# Substitutions in a nanobody directed at a NUDIX hydrolase

A proline, set in a loop between acidic residues and arginines, marks this site on a NUDIX hydrolase from Bacteroidota. The binder is a nanobody of 114 residues. All structures and binding effects described here are computed predictions, with no laboratory measurement behind them.

Target sequence: MAYPQNIKVTVDAVVFGYQREDLQVLLIQRKNDPFQGKWALPGGFVEDDEALDTAAARELEEETGVHTSNLTQLYTFGKPERDPRARAISVAYYTEVDQSEINPQAATDAAETRWFSTRKLPELAFDHAEILAKAKEAFLNR

Starting nanobody: QVQLVETGGGLVQPGGSLRLSCTASGFSFSLNGMTWYRQAPGKQRELVAVIGLLGKYINYTDSVRGRFTISRDNTKNMVYLQMNSLKPEDTAVYYCNVALFDSWGQGTQVTVSS

Co-folded model of the target and the binder:
């Protein structure tokens, strides 16, 4: 019998957009613990039969209404307690969208969504500040 | 199978203390965060306290902050809730839960009454 693996995989998406020359990022507000009320990157757990790219696009659309096929894989974040719920590794993605084409109230029952200037970020859940910083560096050096 | 057994409940007067314990088995305890919930009669279960898998992340609902302390012992697969300065509104059945699983024990009754 194979040795069961008890490590979870999640995805997180860093969605950039410009307002004039201000680089902004799309965040969601968490409704539940951990980090209730904190802002976070759109994301979630990868499903059993789901490819990572598919999971990232699905979670982004479910939480924000943003539909894109242009997510670029960024990096893997695996500190042991980055997610206090369980041992979870995140595969992060990033993209840019035209902010004028996005409606941030993705679903009436979903988390709140809002654009924030990358120069004036709120306190972020999990390790999402680290993810965002790495994404911003990668995005600006593309 | 996931098993969660809560103990330590009882009847106490306002201002008193109780220590709840939860014995967990059937999963990789040290790889999972743990949560205490409570349910008063006629109300929905509400979150009380959260502890991360390494014990570094800890959070409480506002009504218990400063009075309750969650802790864990990964060598014994146990989670604790130390409840001090108990109030009548703390009266409820208390449950421990694994953050990502939908598995519940029987709970333990806490009654705070003069």
């Amino acid at each position: 019998m194979a040795y069961p693996q008890n490590i979870k995989v999640t995805v997180d998406a860093v969605v950039f957009g410009y307002q004039r020359e201000d680089l902004q990022v799309l965040l969601i507000q968490r409704k539940n613990d951990p980090f209730q009320g904190k802002w976070a990157l759109p994301g979630g757990f990868v499903e059993d039969d789901e490819a990572l790219d598919t999971a990232a696009a699905r979670e982004l659309e479910e939480e924000t209404g943003v539909h894109t096929s242009n997510l670029t894989q960024l990096y893997t974040f695996g500190k042991p307690e980055r997610d206090p719920r369980a041992r979870a590794i995140s595969v992060a993605y990033y993209t840019e969208v035209d902010q004028s084409e996005i409606n941030p109230q993705a679903a009436t029952d979903a988390a709140e969504t809002r654009w924030f200037s990358t120069r004036k970020l709120p306190e972020l859940a999990f390790d999402h500040a680290e993810i965002l910083a790495k994404a911003k560096e990668a995005f600006l050096n593309r | 199978q996931v098993q969660l057994v809560e103990t330590g409940g009882g009847l106490v007067q306002p201002g008193g203390s109780l220590r709840l314990s939860c014995t967990a088995s059937g999963f990789s305890f040290s790889l999972n965060g743990m949560t205490w919930y409570r349910q008063a009669p006629g109300k929905q279960r509400e979150l009380v306290a959260v502890i991360g898998l390494l014990g570094k992340y800890i959070n409480y609902t506002d009504s218990v902050r400063g009075r309750f302390t969650i802790s864990r012992d990964n060598t014994k697969n146990m989670v604790y809730l130390q409840m001090n300065s108990l109030k009548p509104e703390d009266t409820a059945v208390y449950y421990c839960n694994v953050a990502l699983f939908d598995s519940w024990g029987q709970g333990t009754q806490v009654t705070v009454s003069s």

Numbering is sequential along each chain and follows no antibody scheme. Target residues are labelled as such, and all others belong to the nanobody. At the start, CDR2 lies against that proline, target P84, and reaches target E81 and the D33 to F35 loop. CDR1 forms backbone hydrogen bonds with target R85 and R87, while CDR3 rests on target K8, F45, R85 and A86. Each round modifies the incumbent, the best design so far, and is judged against it.

Round 1. Is V50I/I51Y/G52L predicted to impair binding? Result: Yes, severely. In the incumbent's CDR2, V50 makes no lasting contact, while I51 and G52 just graze target P84. The variant cannot be placed reliably on the target. Three larger side chains in a row may distort the loop or crowd the proline, though no single substitution can be blamed. The starting design stays.

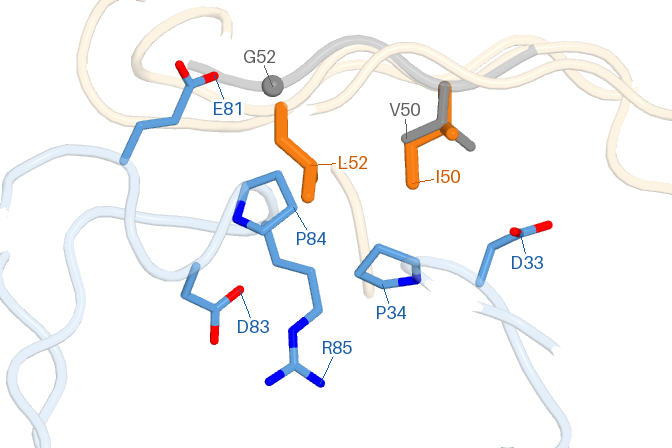
G52L and V50I, laid onto the earlier pose near target D33, P34, E81 and P84, with old side chains gray, new ones orange and target residues blue. In every panel, a dashed line is a polar contact in that particular model; only those that persist from model to model count as bonds in the text.

Round 2. With L31E/N32D, would you expect a stronger or weaker binder? Result: Weaker, by prediction. In CDR1, L31 leans on target N6 and R87 and shares a backbone hydrogen bond with the latter, while N32 skims target R85 and A86. Acidic side chains might seem suited to these arginines, but the variant has no dependable pose, so nearby opposite charge appears insufficient. Neither substitution is kept.

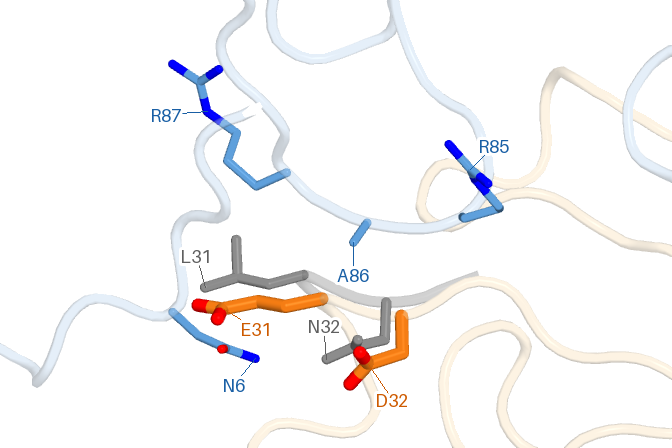
L31E and N32D beside target N6, R85, A86 and R87.

Round 3. What is the predicted binding verdict on G33T? Result: Unfavorable, with much weaker binding expected. G33 in CDR1 hydrogen-bonds to target R85, backbone to backbone. Such a close approach probably leaves no room for a branched side chain, and the threonine variant finds no convincing position on the target. Glycine stays.

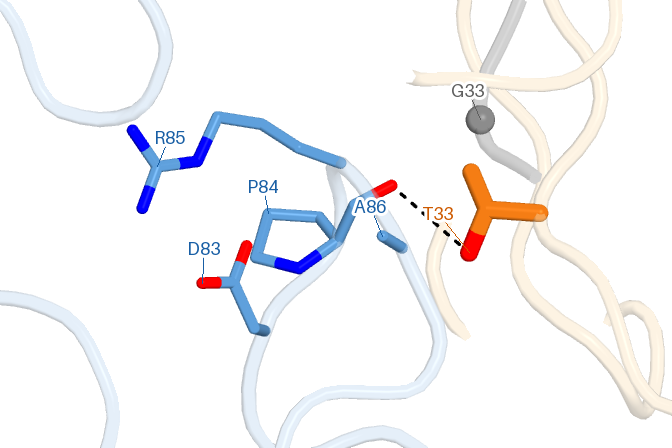
G33T beside the target loop from D83 to A86.

Round 4. What does G52W do to modelled binding? Result: It weakens it greatly. G52 lightly touches target P84, and with tryptophan there the complex becomes too uncertain to read. Because this substitution comes alone, it suggests that bulk at position 52 could also suffice to explain round 1. The incumbent is unchanged.

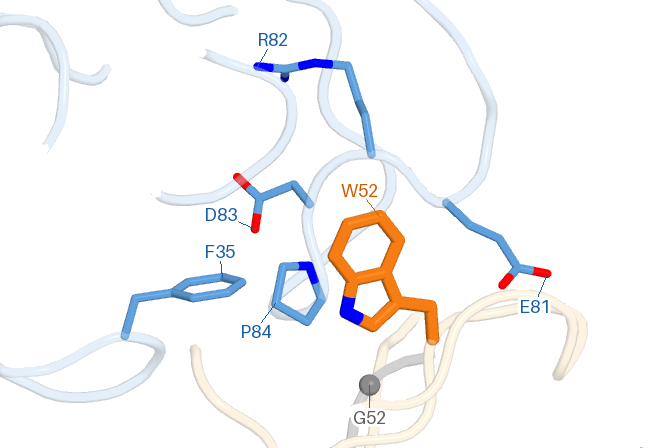
G52W with target F35, E81, D83 and P84.

Round 5. Is L31R expected to impair binding? Result: Yes, by a wide margin. Leucine offers a neutral surface to target N6 and R87. Arginine would bring a positive charge close to target R87, but no trustworthy pose emerges to confirm repulsion. Since the acidic pair in round 2 also loses, the missing leucine may matter more than the sign of the charge. L31 stays.

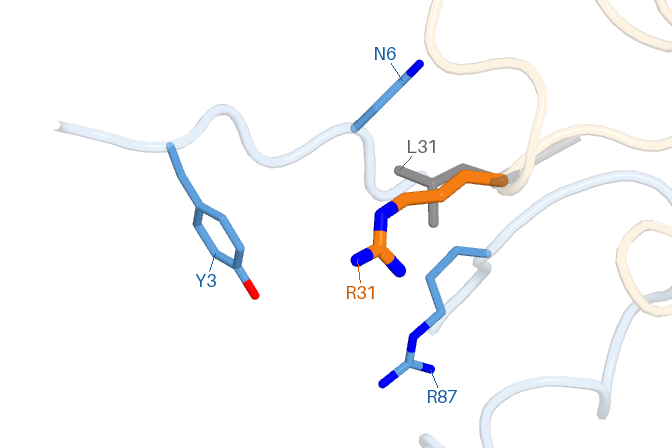
L31R with target Y3, N6 and R87.

Round 6. If S28I/V50T/L53Y were made, would you predict a stronger or weaker binder? Result: Stronger, in the model. I28 settles against target N6, which serine only brushed. T50, similar in size to valine but carrying a hydroxyl, now contacts and hydrogen-bonds to target D33. Y53 keeps the backbone bond to target P84 and the packing with target A86 and R87, and it now lies against target E81 and bonds to its backbone. The Y57 backbone also gains a bond to target E81, while L31 loses its hold on target R87. The added polar contacts plausibly outweigh that loss, though credit cannot be divided. All three substitutions enter the incumbent.

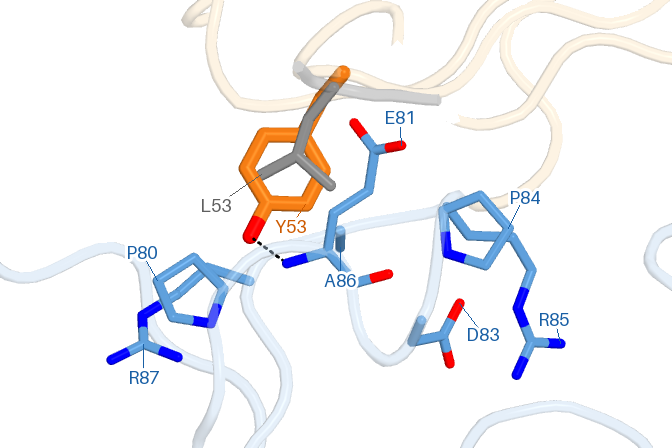
L53Y among target P80, E81, P84, A86 and R87.

Round 7. What is the computed verdict on L31K/L54W? Result: Unfavorable, with weaker predicted binding. K31 only skims target N6, where leucine packed. W54 still covers target P80 and E81, but positions 54 and 56 lose their backbone bonds to that glutamate. Y53 also leaves it and bonds to the backbone of target P80. The large indole may shift CDR2, although the lysine could contribute to the decline. Both are dropped.

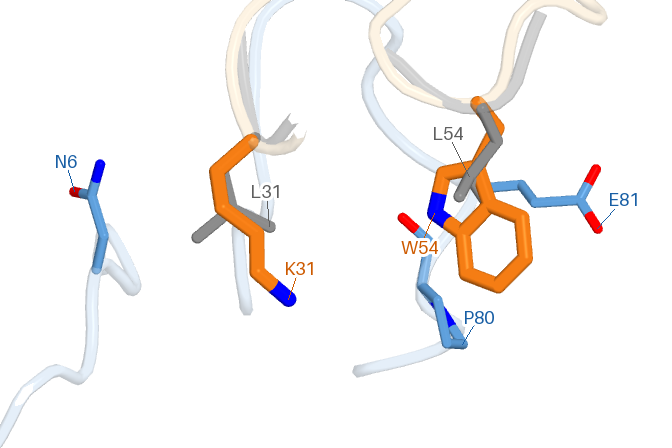
L54W and L31K with target N6, P80 and E81.

Round 8. What does Y57F/L100S do to predicted binding? Result: It weakens it. Lacking the hydroxyl, F57 gives up the hydrogen bond to the backbone of target F35, along with packing on target P34. In CDR3, serine is too short to replace the contacts of L100 with target K8, F45, R85 and A86. T50 also parts from target D33, and a new Y53 backbone bond to target E81 apparently cannot compensate. Either substitution could be responsible, and neither is kept.

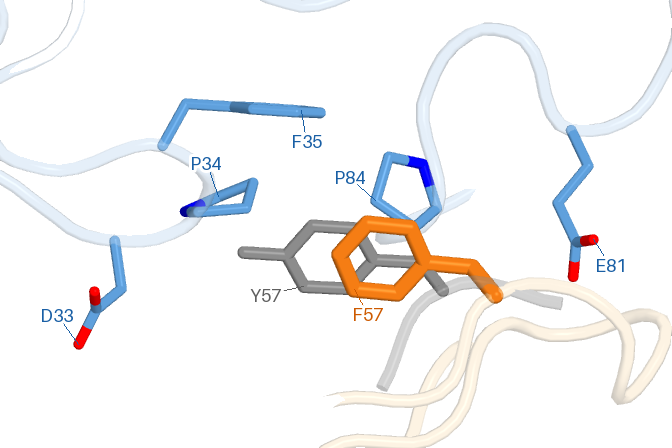
Y57F with target D33, P34, F35, E81 and P84.

Round 9. Does F101E impair binding in the model? Result: No, it improves predicted binding. Neither phenylalanine nor glutamate at this CDR3 position touches the target consistently, so the contacts do not explain the gain. F101E joins the incumbent.

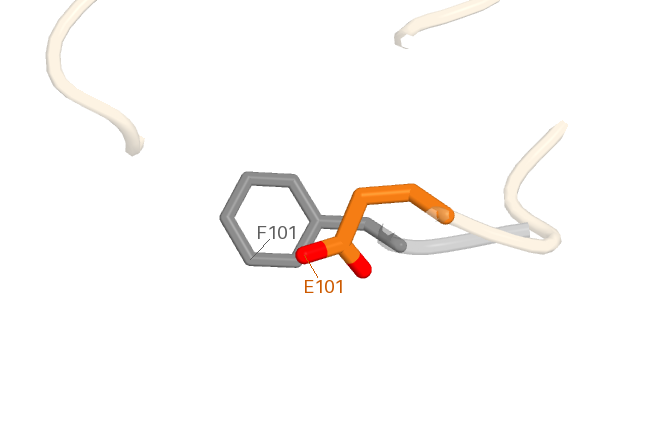
F101E, with no target residue close enough to be drawn.

Round 10. With T50V/G52S/Y53V, would you expect a stronger or weaker binder? Result: Much weaker, by prediction. V50 cannot make threonine's hydrogen bond to target D33. V53 still touches target A86 but lacks tyrosine's packing with target E81 and R87 and its backbone bond to target P84. Y57 loses its bond to target F35 as well. S52 gains a bond to target E81 and L31 regains target R87, yet these seem a poor exchange. The incumbent stands.

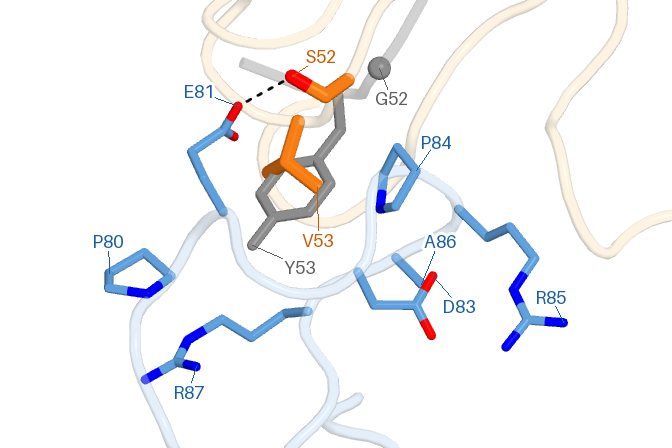
Y53V and G52S near target E81, P84, A86 and R87.

Round 11. What is the modelled verdict on N32S/K56Y? Result: Favorable, with stronger binding expected. S32 grazes target R85 just as asparagine does, and Y56 keeps lysine's packing and backbone bond with target E81. Elsewhere, the Y53 backbone gains a bond to target E81 and L31 eases off target N6. CDR2 may sit better around the glutamate, but these small shifts do not clearly explain the gain or assign it to either substitution. Both are carried forward.

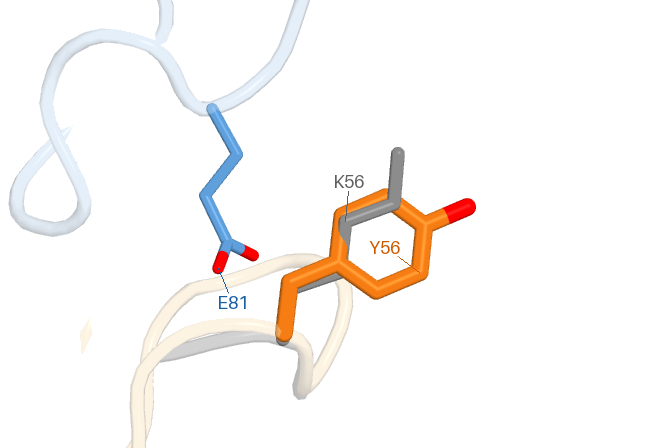
K56Y beside target E81.

Round 12. What does I28T/G55K/L100Y do to computed binding? Result: It weakens it sharply. T28 retains only a faint touch on target N6, and K55 preserves glycine's backbone bond to target E81. Y100 still meets target F45 and R85 but loses target K8, while the Y53 backbone bond to target P84 disappears. A rigid ring may fit the CDR3 patch less well than leucine, although losing glycine could also strain CDR2. None is kept.

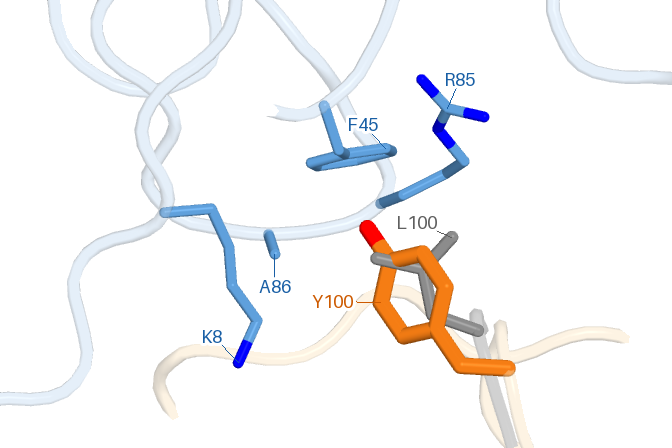
L100Y with target K8, F45, R85 and A86.

Round 13. Is I28N predicted to impair binding? Result: No, modelled binding is left about the same. Asparagine only brushes target N6, against which isoleucine packs, so this contact seems to contribute little. That hints that I28T is not the main problem in round 12. The incumbent keeps I28.

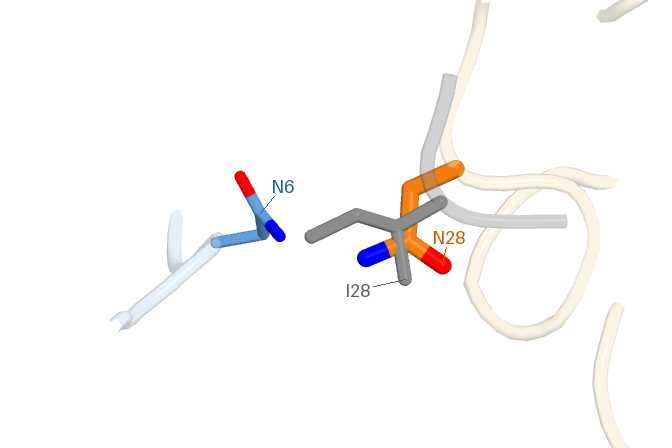
I28N beside target N6.

Round 14. If I28T/T50R were made, would you predict a stronger or weaker binder? Result: Far weaker, in the model. T28 again loosens the contact with target N6. R50 replaces threonine's hydrogen bond to target D33 with a salt bridge and also reaches target P34. Given the tolerance at position 28 in round 13, arginine is the likelier cause: accommodating a long, charged side chain may cost more than the salt bridge returns. The incumbent remains.

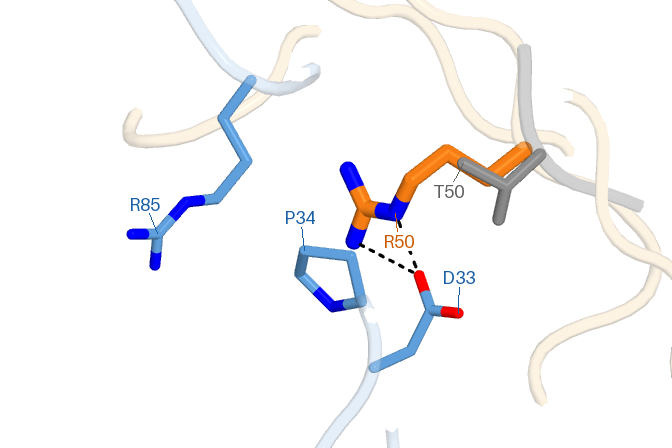
T50R with target D33, P34 and R85.

Round 15. What is the predicted verdict on G33Q? Result: Unfavorable, with a large computed loss of binding. G33 still holds the backbone of target R85 in the incumbent, whereas the glutamine variant has no reliable placement. A flexible side chain fares as poorly as branched threonine, which suggests that this position needs glycine's small size or backbone freedom. G33 is retained.

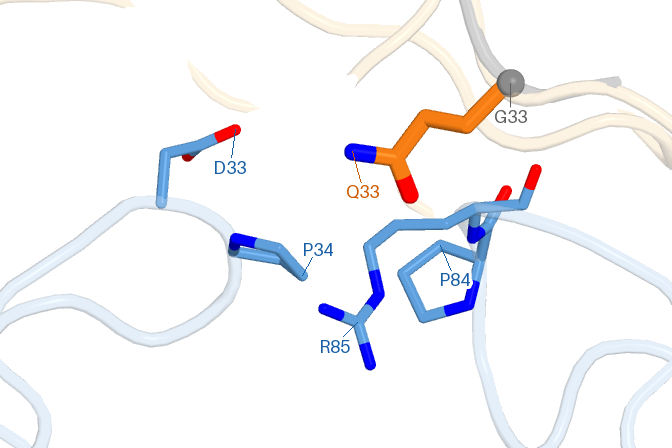
G33Q, laid onto the earlier pose near target D33, P34, P84 and R85.

Round 16. What does L31E/Y57A do to predicted binding? Result: It weakens it greatly. E31 gains a hydrogen bond to target N6, which leucine by now hardly touches. A57 keeps its backbone bond to target E81 but loses the packing with target P34, F35 and P84 and the bond to target F35. The bonds from T50 to target D33 and from Y53 to target P84 also go. Removing a ring that spans two target loops is a plausible cause, though L31E may share the blame. Both are discarded.

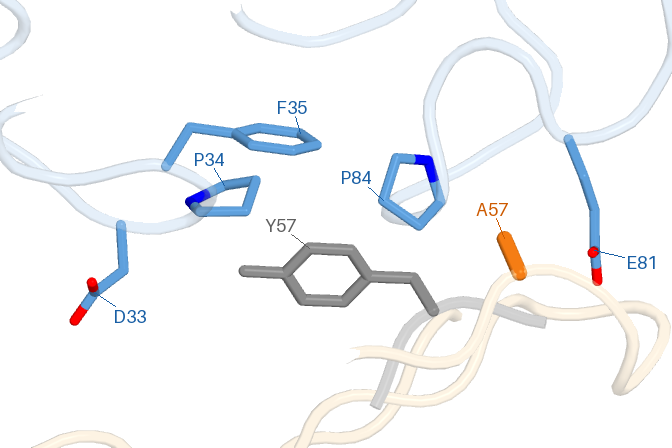
Y57A with target D33, P34, F35, E81 and P84.

Round 17. Is T50I/Y53H expected to impair binding? Result: Yes, heavily. I50 touches target P34 but offers no hydroxyl to target D33. H53 preserves most of tyrosine's contacts, apart from the bond between its own backbone and target E81, and L31 recovers contacts with target N6 and R87. The lost threonine bond may be the main cost, but the smaller ring cannot be ruled out. Neither substitution is kept.

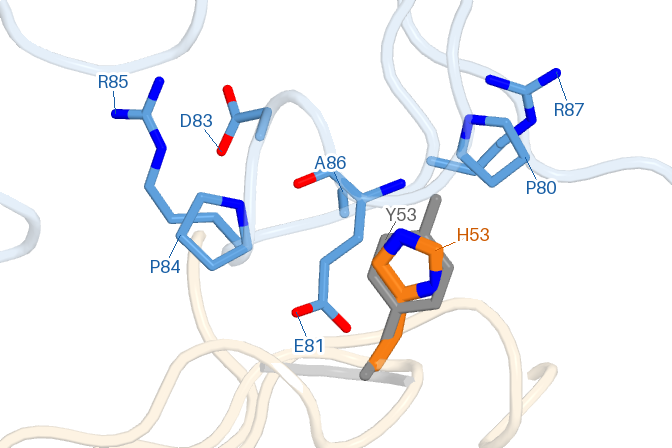
Y53H among target P80, E81, P84, A86 and R87.

The best design overall is the incumbent from round 11, carrying S28I/N32S/V50T/L53Y/K56Y/F101E. It is predicted to bind far better than the starting nanobody, and its interface is modelled with confidence.

Final nanobody: QVQLVETGGGLVQPGGSLRLSCTASGFIFSLSGMTWYRQAPGKQRELVATIGYLGYYINYTDSVRGRFTISRDNTKNMVYLQMNSLKPEDTAVYYCNVALEDSWGQGTQVTVSS

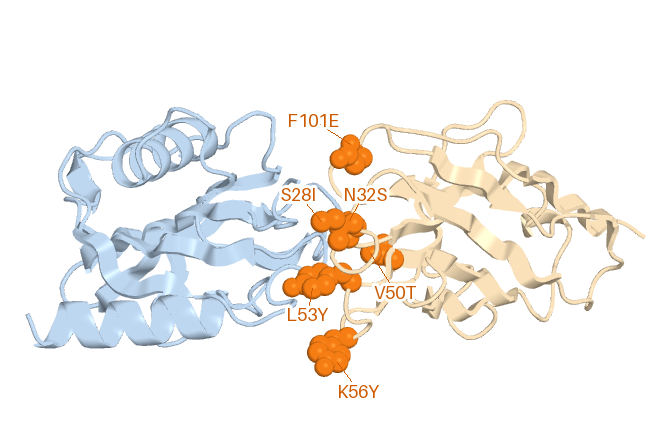
The whole final complex, with the target pale blue, the nanobody pale orange and side chains that differ from the start as orange spheres.

Against this target, the predictions favor an interface carried by CDR2, whose backbone from Y53 to Y57 hydrogen-bonds to target E81. They favor tyrosine at 53, reaching target E81, A86 and R87, and tyrosine at 57, bridging target P34, F35 and P84. A small hydroxyl-bearing side chain at 50 suits target D33, which framework residue L47 also touches, and leucine at 100 suits target K8, F45 and R85. These preferences, like those for S32 and Y56, are inferred from combined substitutions. Glutamate at 101 helps on its own without a steady contact, and position 28 accepts asparagine about as well as isoleucine.

The predictions also favor glycine at 33 and 52, where the nanobody approaches target R85 and P84. They argue against bulk at those two positions, charge at 31, large side chains at 50 and trimming the tyrosines at 53 and 57, even when the variant gains a hydrogen bond or salt bridge in return.